# Reshaping a minibinder against ribonuclease VapC

This site on ribonuclease VapC poses a mixed chemical problem. Hydrophobic helical side chains lie among charged residues and exposed backbone, so a binder must cover the greasy surface without stranding polar groups.

Target sequence: MIAVDTSALMAIVLDEPEANFCIGALETEADLLISAGTVAEALIVSARRNVGGEMARLIDGLGFEIVSLTPASARRVAHAYEMWGKGVHPAGLNFGDCFAYEVAKEHACRLLFVGDDFTKTDIERVI

Starting minibinder, 65 residues: MSAAIQFLIRRVREGGPPTAADAEEAREIVREYGRRLEERPESLSRRNRIAVRHAQSVVEEYAAQ

Predicted complex (target, then binder):
């Protein structure tokens, strides 16, 4: 089981250099987990890049277990920002990153992401 | 990589209405997983079920054109 960040989905949709690595990880994992907050971010970011339809089809086709936002998870997301957030810590997580962080930590699973977004946090990366 | 995941990614990137070739590729995916389900029903993973659902949706979309 792995959690997935927006950055991995964007790499796939835009066919960025990391796309094949991300596709390989999705191929090998039986269960895919994503925050509803990350789904929202991915749809918004992709729409601004004129690939919103592609992103929606990708998310639906991959069959994620989508983790709902709750009062408890909202507090954990806010706490993630207090620990690692932009302007607070060199990790520099933005608002959207904190949803992916929270789901990975709460479910004790690795996170699939592209680039250095989470490398200065305590997140376990999908290799 | 499985043919079903590669089919999904290609359809996602290309967009637009499915072609007859897309529908034929999707039908082959449905047939292959249908055979596996009948022969080894315990072998279908969550990933396999989702791949079949995507392929079925492509077939249905083509037929609706």
């Amino acid at each position: 089981m792995i959690a997935v960040d927006t950055s991995a989905l964007m790499a796939i949709v835009l066919d960025e250099p990391e796309a094949n690595f991300c596709i390989g990880a999705l191929e090998t994992e039986a269960d895919l987990l994503i925050s509803a907050g990350t789904v929202a971010e991915a749809l918004i970011v992709s729409a601004r890049r004129n690939v919103g339809g592609e992103m929606a089809r990708l998310i639906d086709g991959l069959g994620f277990e989508i983790v709902s936002l709750t009062p408890a998870s909202a507090r954990r997301v806010a706490h993630a920002y207090e620990m690692w957030g932009k302007g607070v810590h060199p990790a520099g997580l933005n608002f959207g990153d904190c949803f992916a962080y929270e789901v990975a930590k709460e479910h004790a699973c690795r996170l699939l992401f592209v680039g250095d977004d989470f490398t200065k946090t305590d997140i376990e990366r999908v290799i | 990589m499985s043919a079903a995941i590669q089919f999904l990614i290609r359809r996602v990137r290309e967009g637009g209405p499915p072609t007859a070739a897309d529908a034929e590729e999707a039908r082959e995916i449905v047939r292959e997983y249908g055979r596996r389900l009948e022969e080894r029903p315990e072998s279908l993973s969550r990933r396999n079920r989702i791949a079949v659902r995507h392929a079925q949706s492509v077939v249905e979309e083509y037929a609706a054109q």

All structures and binding outcomes here were computed rather than measured. Each trial mutated the current lead, the best binder so far.

## Trial 1: R46F/R47Y

On binder helix 3, R46 hydrogen-bonded to the backbone of target G63 and F64, and R47 to that of E27. The variant looked like a worse binder in the predictions. It had no reliable pose, plausibly because aromatic rings could not reproduce arginine's hydrogen bonds.

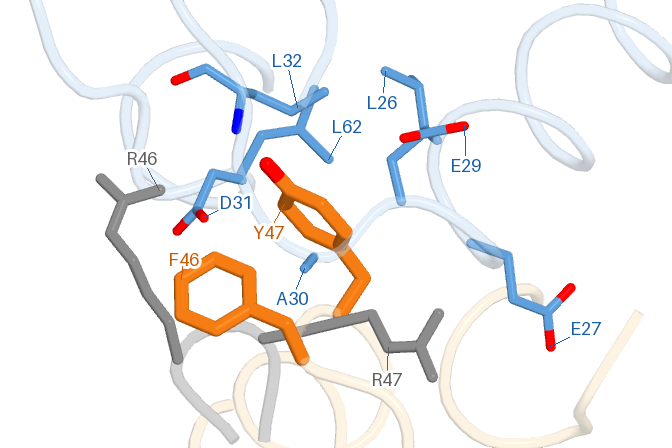
R46F/R47Y near target E27 and L62, with old side chains gray, new ones orange and target residues blue. Here and below, any dashes link polar atoms that lie close in one sampled model; some don't hold up in repeat predictions, and the text doesn't count them.

## Trial 2: R11P/R13F

On helix 1, R11 grazed target R57, while R13 formed a salt bridge with target D15 and a hydrogen bond to the I12 backbone. Introducing R11P/R13F was predicted to lower binding sharply. No dependable complex emerged. Proline may have disrupted the helix, and phenylalanine cannot pair with aspartate.

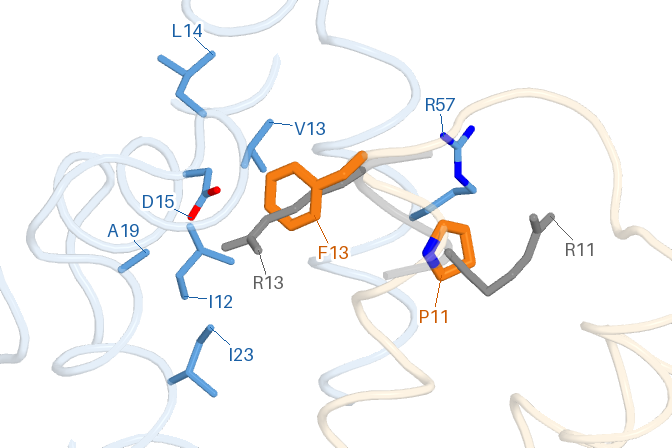
R11P/R13F laid onto the earlier pose, near target I12, D15 and R57.

## Trial 3: G15P/A55S

Binder loop residue G15 brushed target R57, and A55 on helix 3 had no steady contact. The variant was expected to bind far more tightly and became the current lead.

Neither new residue touched the target consistently, although binder R47 gained a hydrogen bond to the target's L62 backbone and packing against G63. Proline may have stiffened the loop, but direct contacts do not explain the gain, and neither mutation was tested alone.

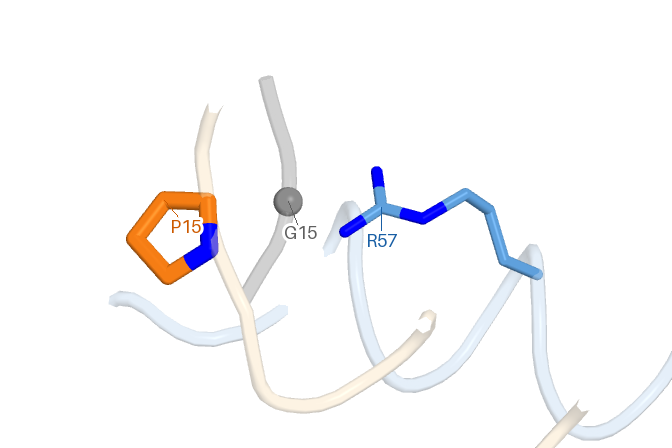
G15P beside target R57.

## Trial 4: I9L/E39R

I9 on helix 1 rested against target I12 and I23; E39 on helix 2 had no stable partner there. In silico, affinity declined steeply.

L9 kept only I23, R39 made no lasting contact, and binder Q6 lost target E27. Isoleucine's branching may fit this patch better, though the charge reversal could also have mattered.

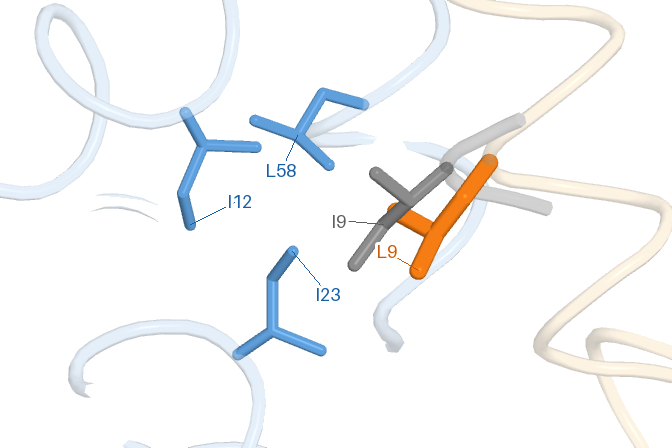
I9L near target I12, I23 and L58.

## Trial 5: V12M/R13K

V12 on helix 1 nestled against target E54, R57 and L58, while R13 paired with target D15. The sequence containing V12M/R13K was predicted to bind more loosely.

K13 preserved the salt bridge and backbone hydrogen bond, but M12 retained only R57. Compact valine probably suited that recess better, although lysine may share the blame.

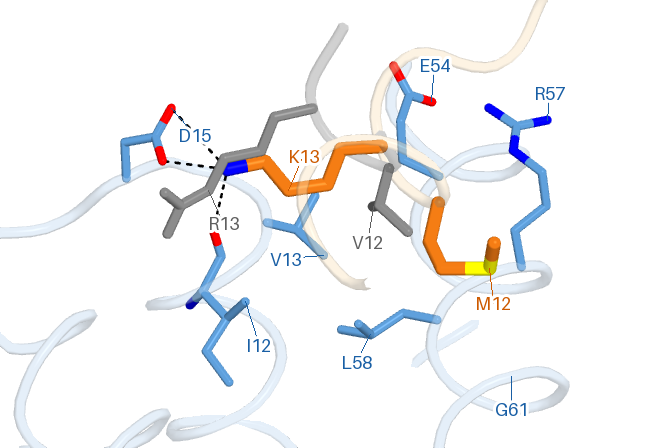
V12M/R13K near target D15, E54, R57 and L58.

## Trial 6: L8R/V12E

L8 on helix 1 covered target G61 and L62, and V12 reached target L58. The modelled variant looked like a much worse binder. Its placement was uncertain, consistent with the cost of burying charges against hydrophobic surface.

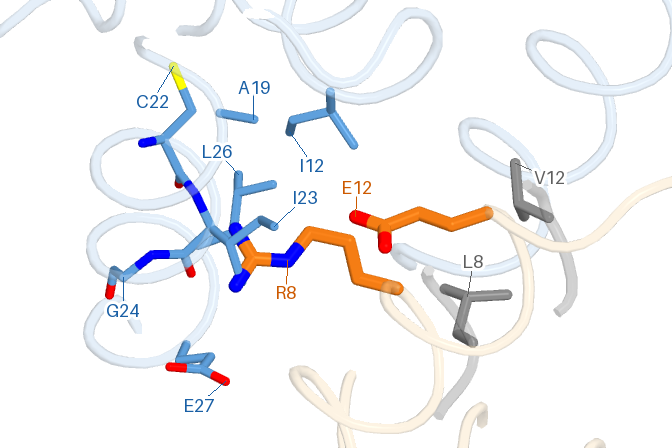
L8R/V12E laid onto the earlier pose, with target I12, I23 and E27.

## Trial 7: R13I/R47V

R13 held target D15, and R47 now hydrogen-bonded to the backbone of target L26, E29 and L62. Introducing R13I/R47V lowered predicted binding.

The pose shifted: I13 met target E54 and R57, while V47 kept only packing against L32. The new contacts apparently could not repay the lost polar bonds.

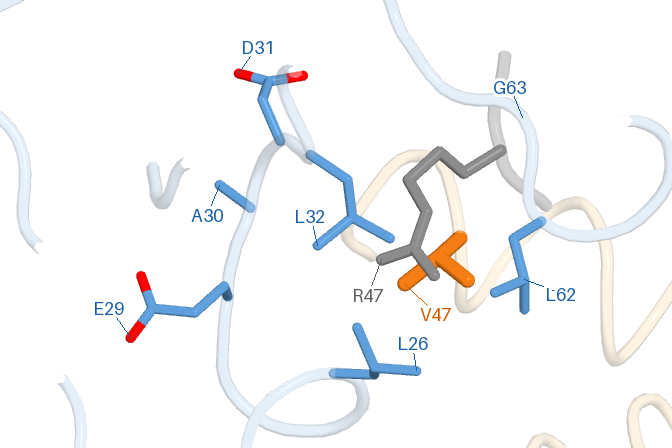
R47V near target L26, E29, L32 and L62.

## Trial 8: S2Y/R46D

S2 on helix 1 hydrogen-bonded to target E27, and R46 to the target backbone at G63 and F64. The variant was expected to bind far less tightly. It found no convincing pose; aspartate probably repelled the carbonyl oxygens that arginine had engaged, and tyrosine added bulk.

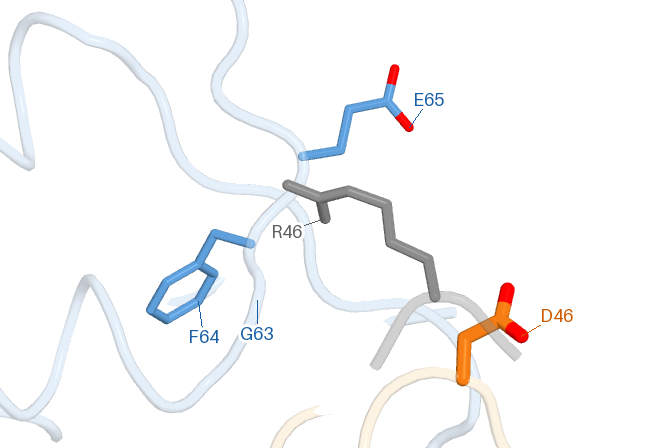
R46D near target G63, F64 and E65.

## Trial 9: V12N/R47L

V12 occupied the recess beside target L58, and R47 bonded to three target backbone positions. Computed affinity fell far below the current lead's. No trustworthy pose remained, perhaps because both positions were mismatched: a polar amide faced nonpolar surface, and a hydrocarbon faced carbonyls.

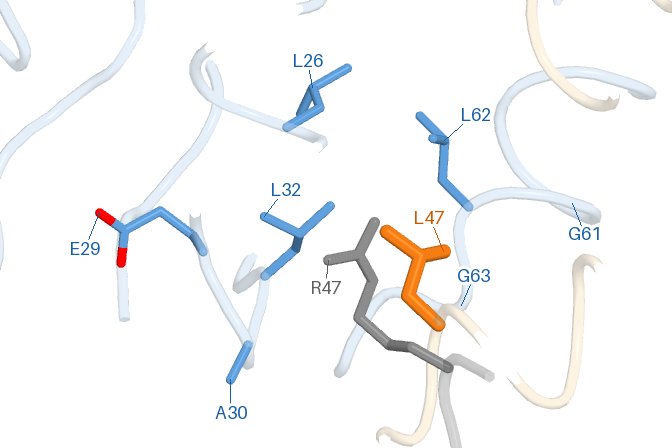
R47L laid onto the earlier pose, near target L26, E29 and L62.

## Trial 10: L8I/R47N

L8 lay over target G61 and L62, while R47 spanned target L26, E29 and L62. The sequence containing L8I/R47N bound much more loosely in the model. Its docking was unresolved. Asparagine can donate hydrogen bonds but was likely too short, and isoleucine may have packed differently.

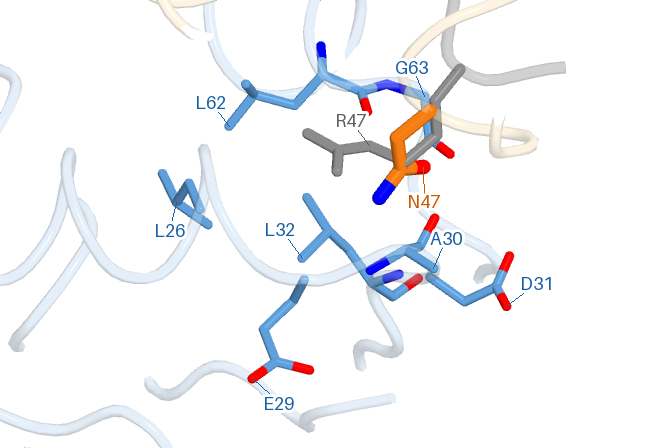
R47N near target L26, E29 and L62.

## Trial 11: L8F/I50V

Both L8 and helix 3 residue I50 touched target G61, with L8 also reaching L62. The variant looked like a far weaker binder in the predictions.

F8 traded target L62 for L58, V50 kept G61, and binder Q6 and R46 each lost a hydrogen bond. The larger ring may have nudged the interface out of register.

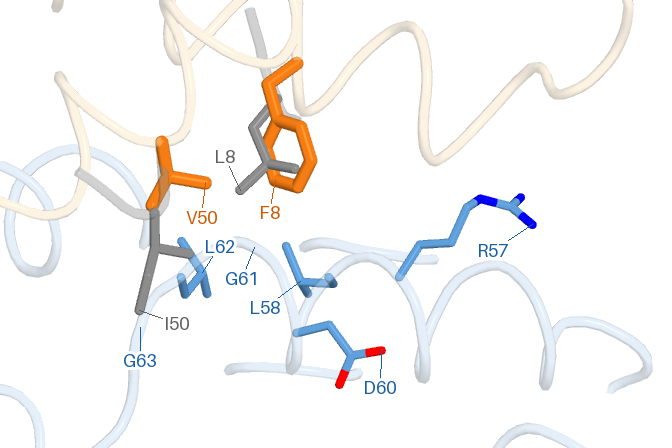
L8F/I50V near target L58, G61 and L62.

## Trial 12: I9E/V12A

I9 contacted target I12 and I23, and V12 contacted target E54, R57 and L58. Introducing I9E/V12A was predicted to reduce binding greatly. The complex was poorly defined, presumably because one hydrophobic anchor had become charged and the other had shrunk.

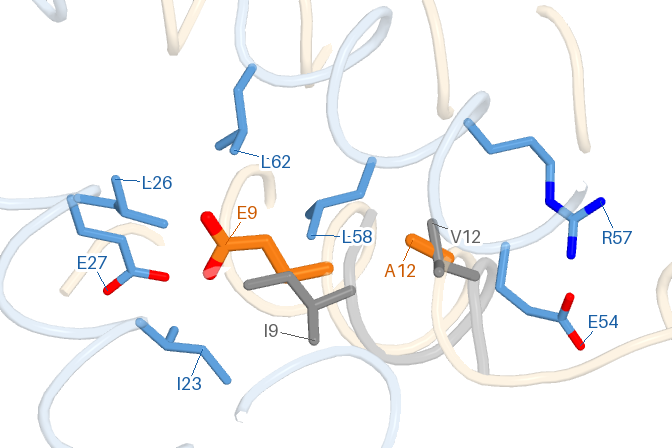
I9E/V12A with target I23, R57 and L58.

## Trial 13: L8W/R13N

L8 sat against target G61 and L62, and R13 reached target D15. The variant was expected to bind much less tightly. It lacked a credible pose. Tryptophan may have been too bulky, while asparagine lacks arginine's reach and charge.

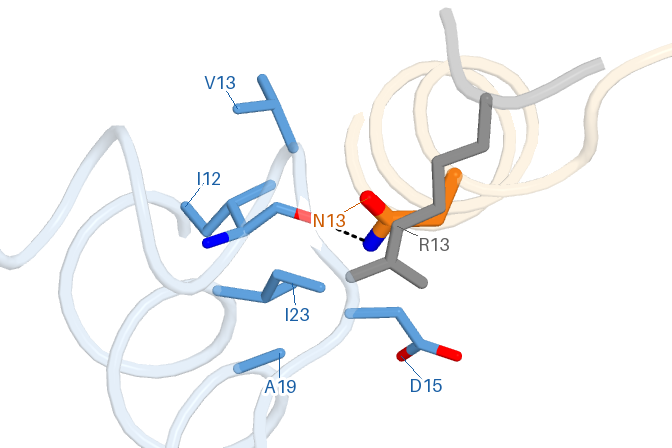
R13N near target I12 and D15.

## Trial 14: R13P/I50L

R13 engaged target I12 and D15, while I50 leaned on target G61. In silico, affinity dropped sharply. No clear binding mode emerged. Proline removed the charge and probably strained helix 1, obscuring any effect of leucine.

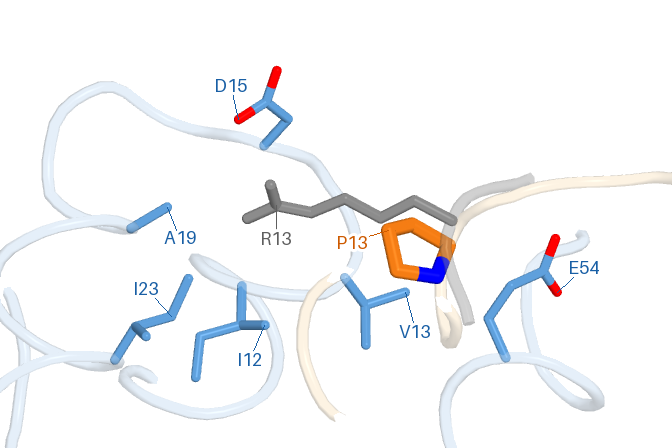
R13P near target I12 and D15.

## Trial 15: V12R/R13W

V12 lay against target R57 and L58, next to the salt bridge from R13 to target D15. The sequence containing V12R/R13W was predicted to bind far more loosely. It could not be placed reliably; arginine likely crowded the recess, and tryptophan could not replace the ion pair.

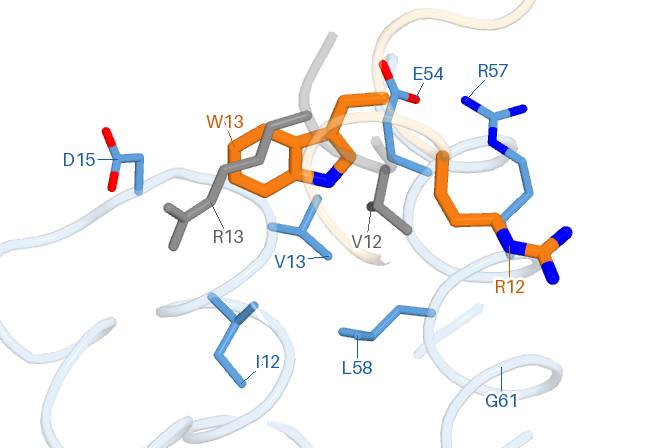
V12R/R13W near target D15, R57 and L58.

## Trial 16: Q6R/A51Q

Q6 on helix 1 hydrogen-bonded to target E27, and A51 on helix 3 skimmed target G61. The modelled variant looked like a better binder and became the current lead.

R6 formed a salt bridge with E27, while Q51 only brushed target G61 and L62. Charge pairing is a plausible explanation, though the mutations were not separated.

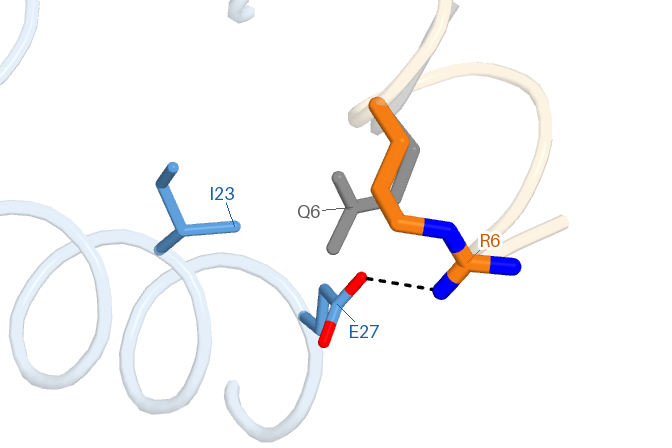
Q6R near target I23 and E27.

## Trial 17: I5L/H54F

I5 on helix 1 touched target E27; H54 on helix 3 had no persistent contact. Introducing I5L/H54F raised predicted binding, and both mutations were carried forward.

L5 reached target L26 as well as E27, while F54 remained unengaged. Binder Q51 gained a hydrogen bond to the target's G61 backbone, although L8 lost target L62 and I50 lost G63. Repacking may have helped, with either mutation contributing.

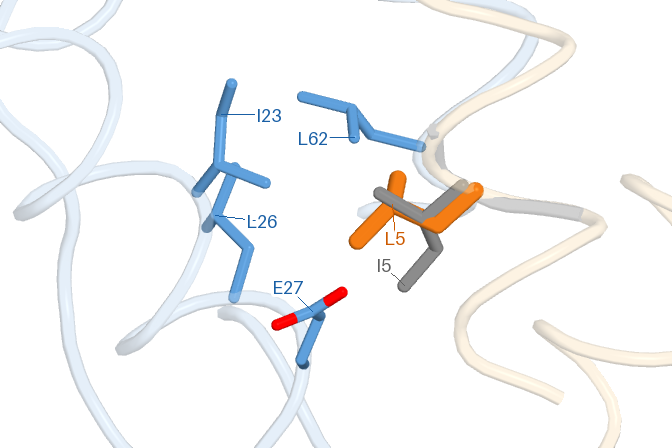
I5L near target L26 and E27.

## Trial 18: L5F/V12R

L5 adjoined target L26 and E27, and V12 still met target E54, R57 and L58. The variant was expected to bind far less tightly than the current lead. Its pose was doubtful, as with the earlier V12R variant, suggesting crowding or repulsion by R57, possibly compounded by phenylalanine.

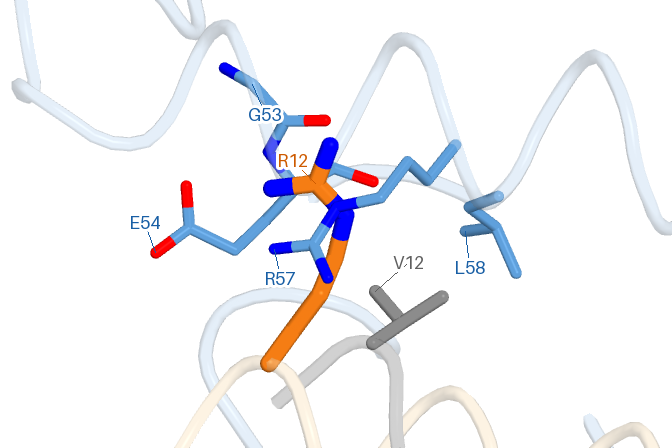
V12R laid onto the earlier pose, near target E54, R57 and L58.

## Trial 19: S2D/I9E

S2 rested on target E27, and I9 on target I12 and I23. Computed affinity declined severely. No reliable arrangement emerged, plausibly because aspartate faced another acid and glutamate faced hydrophobic side chains.

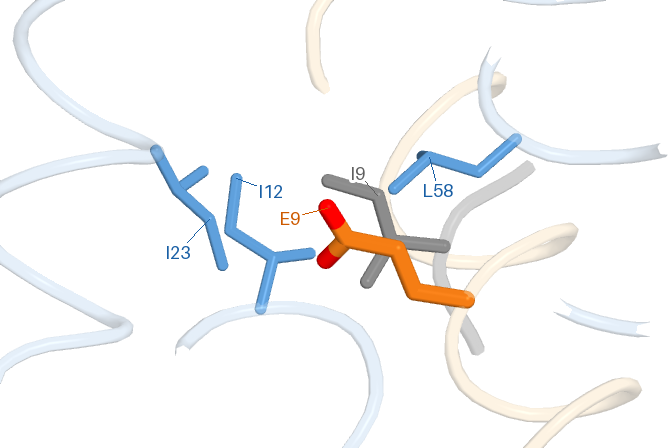
I9E laid onto the earlier pose, near target I12, I23 and L58.

## The final design and what VapC wants

The best design came from trial 17 and combined I5L/Q6R/G15P/A51Q/H54F/A55S. It was predicted to bind far better than the start, with a confidently modelled interface.

Final sequence: MSAALRFLIRRVREPGPPTAADAEEAREIVREYGRRLEERPESLSRRNRIQVRFSQSVVEEYAAQ

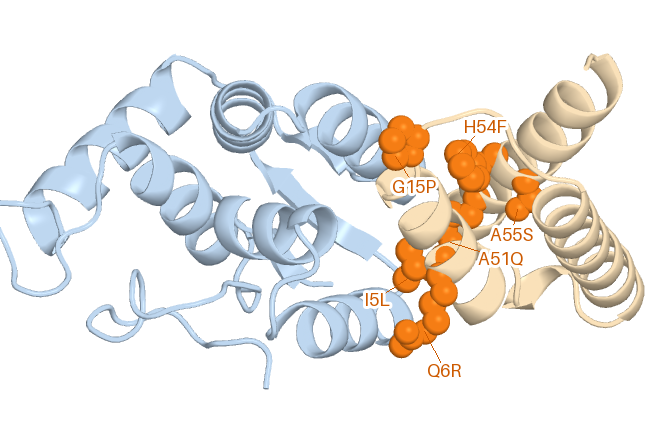
The final complex, with the target pale blue, the binder pale orange and changed side chains as orange spheres.

The predictions favor modestly sized aliphatic residues on binder helix 1: L5 against target L26, L8 over G61, I9 against I12 and I23, and V12 beside L58. Around them, they favor arginines, with binder R6 and R13 pairing with target E27 and D15, and binder R46 and R47 donating hydrogen bonds to exposed backbone. Binder I50 and Q51 add packing and a hydrogen bond at target G61. Positions without steady contacts deserve attention too, since G15P/A55S gave the largest predicted step up.

The predictions disfavor charge or extra bulk in the hydrophobic patch, proline within helix 1, and replacement of the interface arginines. Even conservative swaps at binder positions 8 and 9 appeared only in losing variants. Because every trial paired two mutations, these preferences for individual positions remain inferences.